# Reshaping a minibinder against a DHHW family protein

The target, a DHHW family protein from Bacillota (possibly one domain of it): MSFFLRRMSIYYKTDHHWTSKGAFYAYKRLGESMGFYPHGNDYFDIKEVTDSFYGSLYSKGRFRNIKGDSIELYIPKKSENCTVEYYDEKKISNSLYNMESLKEKDKYTVFLNGNHSLLKINTDISNSKKLLIIKDSYANSLVPFLTGHYNEIYMIDLRYFNEDLSKFIKENNIDDTLILYNVKTFFEDNSIEKISW

The starting binder, 77 residues long: MSESDKIKVLIVIYLIYKDENGEEREKLVELLGDFETLEEFEEAIDELYEKYPEVKGVPLQAVINGFRQVQEMLKER

Predicted complex (target, then binder):
């Protein structure tokens, strides 16, 4: 007897990341812990932006005969303005999403242009609350939900962190800190594959 | 003592493995909590391993190192 379980389409079939629906469920759990009231489903328009995502789990022989995954974006129905400063690239964007990534292989980089050593998101939320996230790539699809609750969000990916950023963070008076990581594993021969960080 | 001195942690483990019958299984394990010290965080990891023995082989050292680094950055505020 063969069983498989996808928890309500929470994970992509071809990629190890959670879907935007998976990130939305995690966002709602974080709201209770972090002290904000999360928005419900009716706050967002859900937009499918591709149906041809073939991610990190896609390989010959394992997923050859399946359709690609769909990537969905949860867009607030009310206009919300954000800027994203990418410190490692010395660039500023007015969008959380890099839509050009959808023309490439690694379509998951639609979220925040992928992984950067440090980025800062400025929002139009007036509460003056500042969040620091220490993360891997899982946070990239979750953080768009958090921009409705924080005035400033800093994201640090320690894999690319090779400078002392404490001076920068110290000067910004962080209110909340979140450590968000995914530890990916997949089977080979009944063993759990270790992830190197 | 302020609640803001605590570090919030979310760890998600997505495990794909074969059971004793050779059948592929998927499991989601998560840790969500607030911690003031590395010792408290490491104790929570130990409890996670006790509750979910199937994830004991998952190395969380990178997350532990991240926690330590965050503590250091916050102390320098």
């Amino acid at each position: 007897m063969s069983f498989f379980l996808r928890r309500m389409s929470i994970y992509y079939k071809t990629d190890h990341h959670w879907t935007s629906k998976g990130a939305f469920y995690a966002y709602k759990r974080l709201g209770e812990s972090m002290g904000f009231y999360p928005h419900g489903n009716d706050y967002f328009d859900i937009k499918e932006v591709t149906d041809s995502f073939y991610g990190s789990l896609y390989s010959k022989g394992r997923f050859r005969n399946i359709k690609g995954d769909s990537i969905e974006l949860y867009i607030p129905k009310k206009s919300e303005n954000c800027t994203v400063e990418y410190y490692d690239e010395k660039k500023i964007s007015n969008s959380l999403y890099n839509m050009e990534s959808l023309k490439e292989k690694d379509k998951y980089t639609v979220f925040l242009n992928g992984n950067h050593s440090l980025l800062k998101i400025n929002t139009d939320i007036s509460n003056s609350k500042k969040l620091l996230i220490i993360k891997d790539s899982y946070a990239n699809s979750l953080v768009p939900f958090l921009t409705g609750h924080y005035n400033e969000i800093y994201m640090i990916d320690l894999r690319y962190f090779n400078e002392d950023l404490s001076k920068f963070i110290k000067e910004n008076n962080i209110d909340d800190t979140l450590i968000l990581y995914n530890v990916k594993t997949f089977f080979e021969d009944n063993s759990i594959e270790k992830i190197s960080w | 003592m302020s609640e803001s001195d605590k570090i919030k942690v979310l760890i998600v483990i997505y495990l794909i493995y074969k059971d004793e019958n050779g059948e592929e299984r998927e499991k989601l394990v998560e840790l969500l909590g607030d911690f003031e010290t590395l010792e408290e965080f490491e104790e929570a990891i130990d409890e996670l391993y006790e509750k979910y023995p199937e994830v004991k082989g998952v190395p969380l050292q990178a997350v532990i190192n991240g926690f330590r680094q965050v503590q250091e950055m916050l102390k320098e505020r």

All structures and changes in binding described here came from computation, and none was measured.

The site centred on a target strand running through T177, I179, Y181 and V183, which paired with the binder's first strand by backbone hydrogen bonds. Side chains alternate between the faces of a strand, so binder L10 and V12 pointed toward target L30, L180 and W18, while binder I7 and V9 met target I179. The binder's second strand lay beside a target helix carrying R29 and S33, and its second helix covered target I134, I179 and Y181.

## 1. I7L/I16W/K18N

Judged against the starting design, I7L/I16W/K18N was predicted to diminish binding, and it was set aside.

All three replacements sat in the binder's first strand. L7 kept the contact with target I179 and added T177, while position 18 traded a glancing contact with target F187 for one with D189. Binder I16 had rested against target F186, whereas W16 met target F4, though its backbone still bonded to F187. The binder shifted, losing hydrogen bonds from its K8 and R77 to the target backbone. The bulky tryptophan may have displaced it, but was never tested alone.

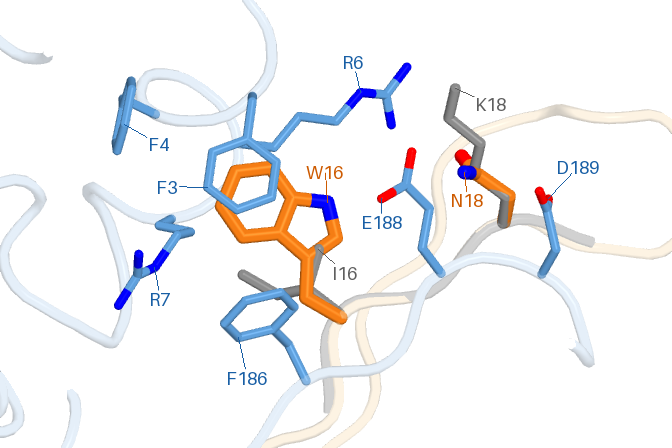
I16W/K18N near target F4, F186 and D189, with the old binder laid onto the new pose, old side chains in gray, new ones in orange and target residues in blue. Only one of the repeated predictions is pictured each time, with dashes for its possible hydrogen bonds; some don't hold up in repeat predictions, and the text doesn't count them.

## 2. L10A

With L10A in place, the prediction left the starting design as the better binder, so leucine stayed.

Binder L10, in the paired strand, had nestled against target L30 and L180. The alanine design could not be placed reliably on the target, leaving its contacts unknown. Alanine can make the same backbone hydrogen bonds as leucine, so the likely cost was the hydrophobic contact that a lone methyl group cannot supply.

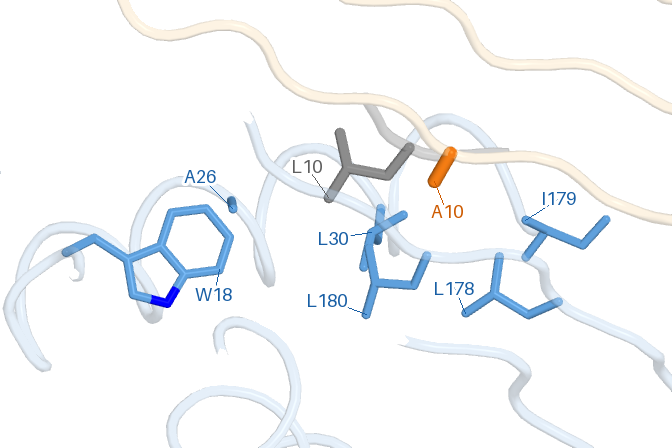
L10A among target W18, A26, L30 and L180.

## 3. E30K/L60Y

E30K/L60Y was evaluated next and was predicted to bind far more weakly than the starting design. Neither replacement was kept.

Binder E30, in the second strand, had formed a salt bridge with target R29, while binder L60, in a loop, only grazed target V183. No dependable model of the new complex emerged. Lysine would put a positive charge beside arginine, a plausible penalty, although the larger tyrosine could also have interfered.

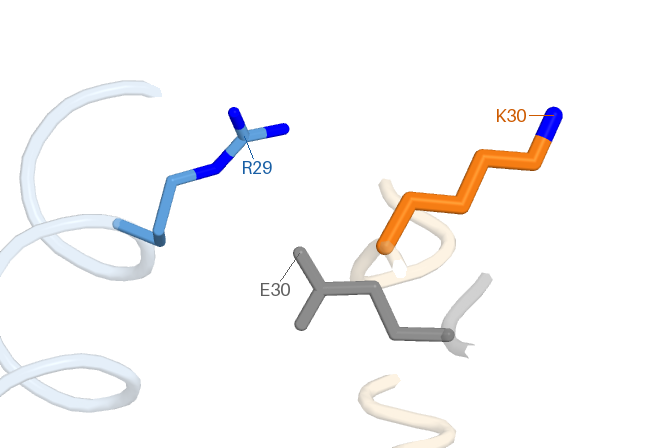
E30K beside target R29.

## 4. V70E

Following V70E, the complex was computed to be far less stable than that of the starting design, and valine was retained.

From the binder's second helix, V70 had covered target I134, T177 and I179, a largely nonpolar patch. Where the glutamate would lie remained uncertain. Burying a carboxylate strips away its water, and this patch probably offered too little in return.

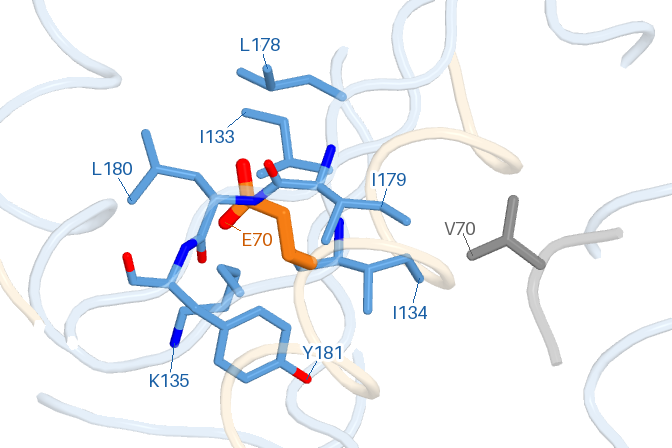
V70E near target I134, I179 and Y181, with the variant laid onto the earlier design's pose.

## 5. F67W

Against the starting design, F67W was predicted to make a poorer binder, and it was dropped.

Binder F67, also in the second helix, had leaned on target I179. Tryptophan preserves aromatic character but adds bulk and a polar NH group. It may have fitted poorly here, though the complex was too uncertain to show how.

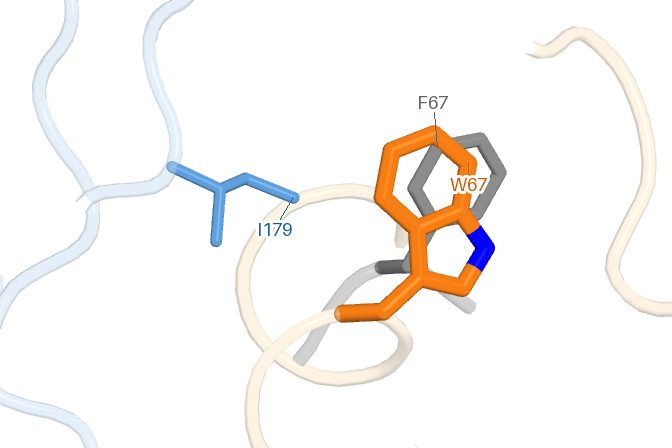
F67W beside target I179, with the variant laid onto the earlier design's pose.

## 6. V63P

Judged against the starting design, V63P conferred greatly improved predicted binding and gave the best design so far.

At binder position 63, valine and proline both lay against target Y181. Binder A62 now reached that tyrosine too, and binder K8 gained a hydrogen bond to target S33, while binder F67 eased away from target I179. Proline disrupts the middle of a helix but often suits the first turn, where this residue sat. Its ring may have steadied the start of the second helix, since the modest contact changes hardly explained so large a gain.

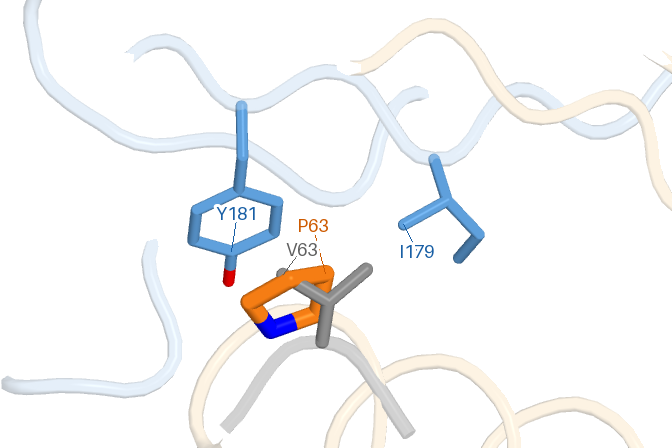
V63P beside target I179 and Y181.

## 7. E26Y/D34N

With E26Y/D34N added, the best design so far was expected to remain much the better binder, so V63P went forward alone.

Both positions lay at the margin of the interface, in the binder's second strand. E26 had skimmed target F3, R6 and R7, and D34 had skimmed target S33. The new design had no trustworthy placement. Removing negative charge may have weakened attraction to the target's arginines, but such faint contacts did not account for the size of the loss.

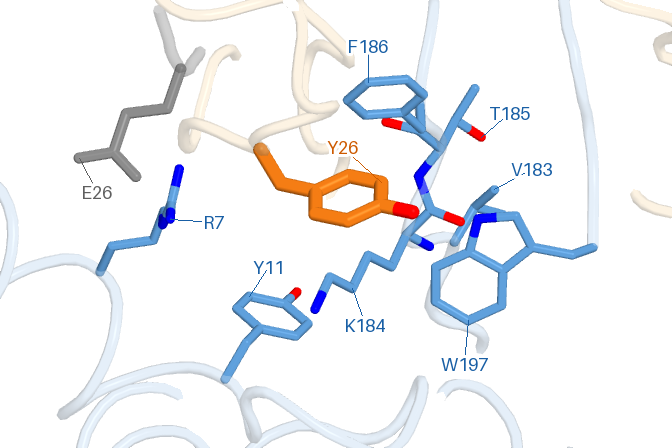
E26Y near target R7, Y11 and F186, with the variant laid onto the earlier design's pose.

## 8. F67M

On evaluation, F67M was predicted to bind much more weakly than the best design so far and was discarded.

By now binder F67 only brushed target I179, and methionine gave no reliable complex to compare. The contacts therefore left the result unexplained. Because both tryptophan and methionine fared worse, the shape of the phenyl ring may have helped seat the helix within the binder itself.

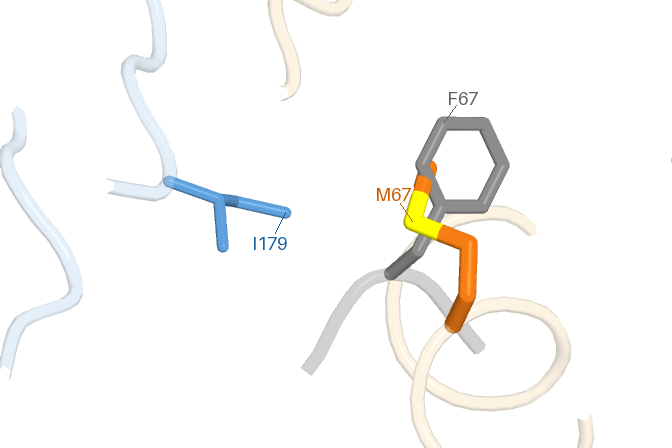
F67M beside target I179.

## 9. L10Q/E76Q

Following L10Q/E76Q, the modelled complex was much less stable than that of the best design so far, and the pair was rejected.

Binder Q10 kept leucine's backbone pairing and its contacts with target L30 and L180, and even added a hydrogen bond to the backbone of target A26. At the end of the binder's second helix, E76 had rested on target K170, whereas Q76 only grazed K170 and S166. Binder K8 also lost a hydrogen bond to target S33.

An added hydrogen bond need not repay the cost of burying a polar amide. Together with L10A, this suggested that position 10 needed hydrophobic bulk, although E76Q may have shared the blame.

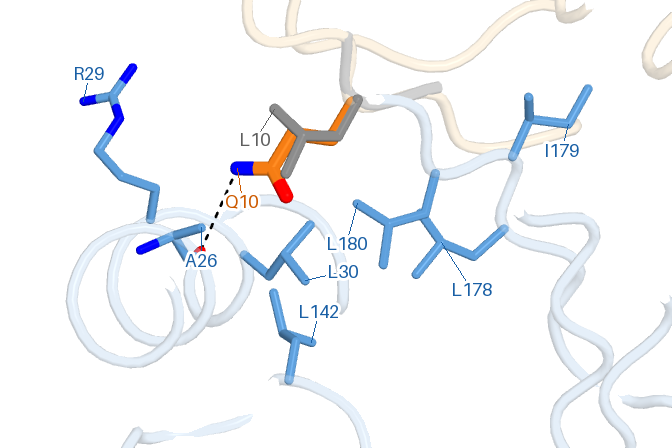
L10Q among target A26, L30 and L180.

## 10. E24D/V70T/M73E

Against the best design so far, E24D/V70T/M73E was predicted to leave a far poorer binder and went no further.

Binder E24, in the second strand, had made no lasting contact with the target. In the binder's second helix, V70 had touched target I134 and T177, and M73 had touched target S166. The new contacts could not be established. Both helix replacements made that face more polar, so the result echoed V70E without isolating a cause.

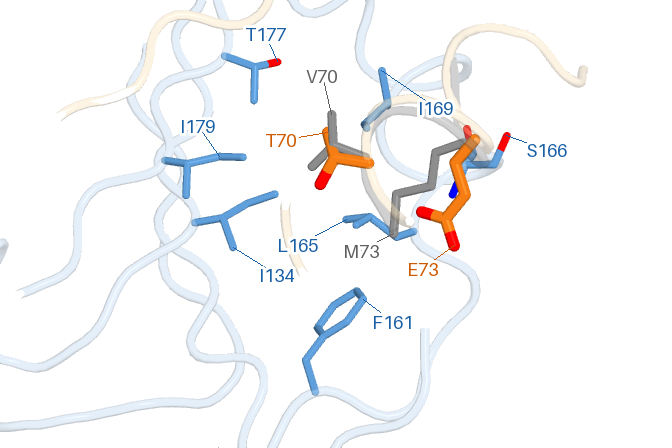
V70T/M73E near target I134, S166, I169 and T177.

## 11. Y14D/I16V

Judged against the best design so far, Y14D/I16V improved predicted binding, and both replacements were carried forward with V63P.

In the binder's first strand, D14 preserved tyrosine's contacts with target Y11 and K184. Binder V16 kept isoleucine's contact with target F186 and added K184, and both positions held their backbone pairing. Elsewhere, binder L28 met target Y11 and binder V58 met target T185.

Aspartate may have suited the nearby lysine's positive charge, though no salt bridge appeared, and valine offered a compact side chain that favors strands. Either replacement could have supplied the gain.

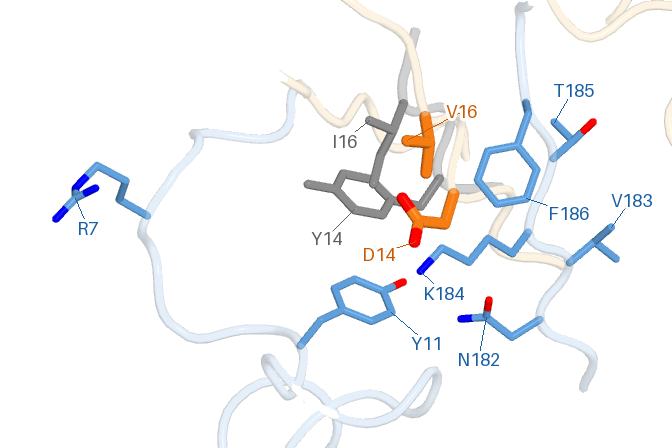
Y14D/I16V alongside target Y11, K184 and F186.

## 12. D14S/E23M/P59A

Had D14S/E23M/P59A been adopted, predicted binding would have fallen far below that of the best design so far, which therefore stood.

Binder D14 had contacted target Y11 and K184, and the binder's loop residue P59 had lain against target V183. Binder E23, in the second strand, had no regular partner on the target. The new arrangement was unresolved. Losing aspartate's charge or proline's rigidity might have mattered, but the effects could not be separated.

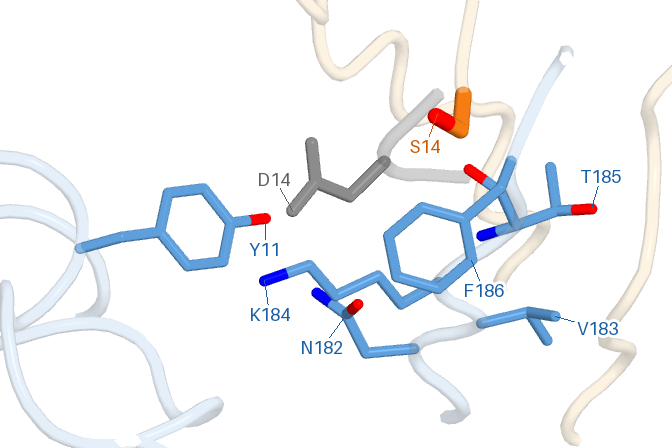
D14S near target Y11 and K184, with the variant laid onto the earlier design's pose.

## 13. V9M/Y17I/P63W

When V9M/Y17I/P63W was evaluated, its computed binding was far weaker than that of the best design so far, and it was abandoned.

In the binder's first strand, M9 kept valine's contact with target I179 and added F186, while I17 lost tyrosine's light touch on target F187. Binder W63 met target V183 and F186 instead of Y181, proline's partner. The binder moved and found new contacts, but its D14 no longer paired with the backbone of target V183, and its K8 left target S33 and L178. Tryptophan may have been too large for a place that had accommodated valine and proline, though the other replacements could have contributed.

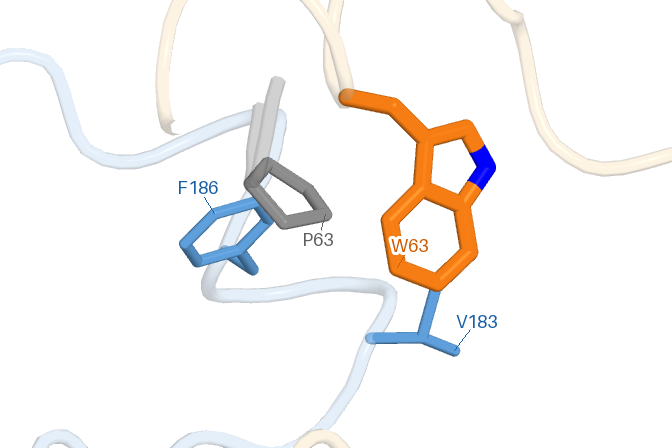
P63W beside target V183 and F186, with the old binder laid onto the new pose.

## 14. D34V/V58A/G66A

Following D34V/V58A/G66A, the complex was predicted to be more stable, and this became the best design so far.

In the binder's second strand, V34 settled against target S33, which aspartate had scarcely reached. In the loop, A58 kept valine's contact with target T185 but gave up V183, which binder I13 and L60 now met. In the second helix, G66 had only skirted target I134, L158 and I179, whereas A66 sat against I179. Binder K8 exchanged contacts with target S33 for a salt bridge with target D176, and binder I7 left target T177.

Alanine favors helices more than glycine does, and its methyl group may have filled a small hydrophobic gap. The gain, however, belonged to the three replacements together.

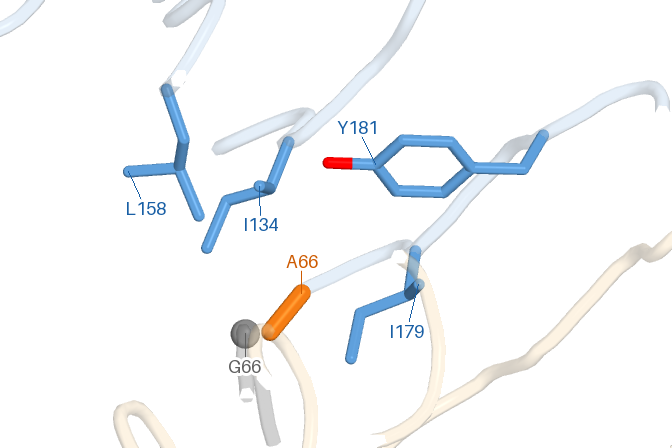
G66A among target I134, L158, I179 and Y181.

## 15. V16E/E54V

Against the best design so far, V16E/E54V was predicted to yield a much poorer binder and was not kept.

Binder E16 formed a salt bridge with target R7 but lost valine's contacts with target K184 and F186 and its backbone pairing with T185 and F187. In the binder's loop, V54 lost glutamate's contact with target F187. The binder shifted, and although its V9 gained contact with target I179, its D14 came unpaired and its L15 left target W197. The salt bridge apparently could not compensate for unzipping this end of the strand.

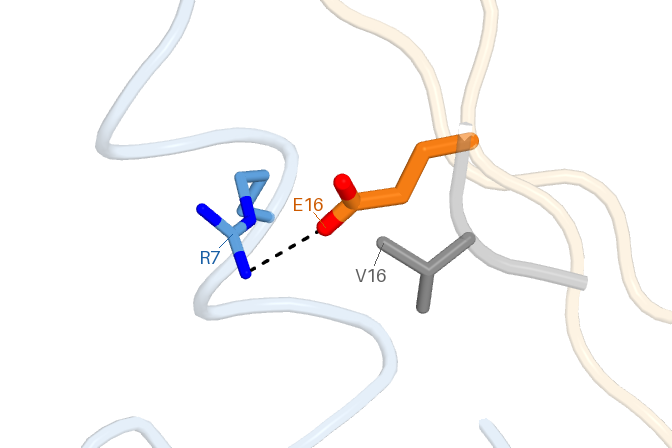
V16E beside target R7, with the old binder laid onto the new pose.

## The resulting binder

The best design overall was design 14, which carried Y14D/I16V/D34V/V58A/V63P/G66A. It was predicted to bind far better than the start, and its interface was modelled with confidence.

Its sequence: MSESDKIKVLIVIDLVYKDENGEEREKLVELLGVFETLEEFEEAIDELYEKYPEVKGAPLQAPINAFRQVQEMLKER

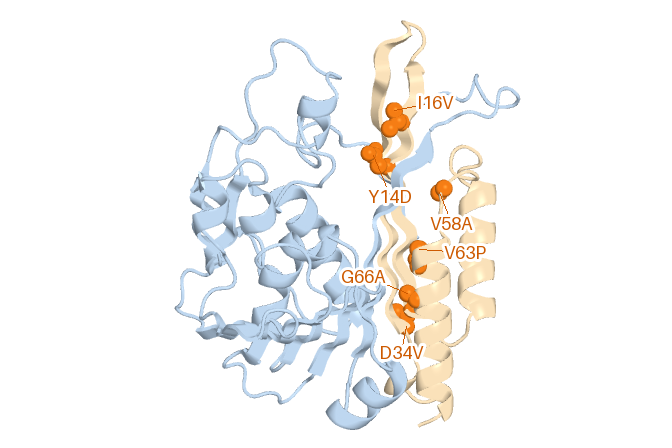
The whole final complex, with the target in pale blue, the binder in pale orange and side chains that differ from the start as orange spheres.

## What this target wants from a binder

The predictions favored a binder strand that stayed paired with the target from T177 to F187. Along it, they preferred leucine at binder position 10, facing target L30 and L180, and the combination of aspartate at 14 and compact, nonpolar valine at 16 near target K184 and F186. In the second strand, the best design retained acidic E30 opposite target R29 and placed V34 against target S33.

On the binder's second helix, the predictions favored proline at 63 against target Y181, the only gain traced to a single replacement. They also favored a nonpolar face of A66, F67, V70 and M73 over target I179, T177 and I169, although A66 and position 73 were tested only alongside other replacements.

The changes to avoid, by these predictions, were shrinking binder L10, charging V70 and exchanging F67 for tryptophan or methionine. With less certainty, they also argued against a polar residue at binder position 10, tryptophan at 16 or 63, lysine at 30, and any new contact gained at the expense of strand pairing.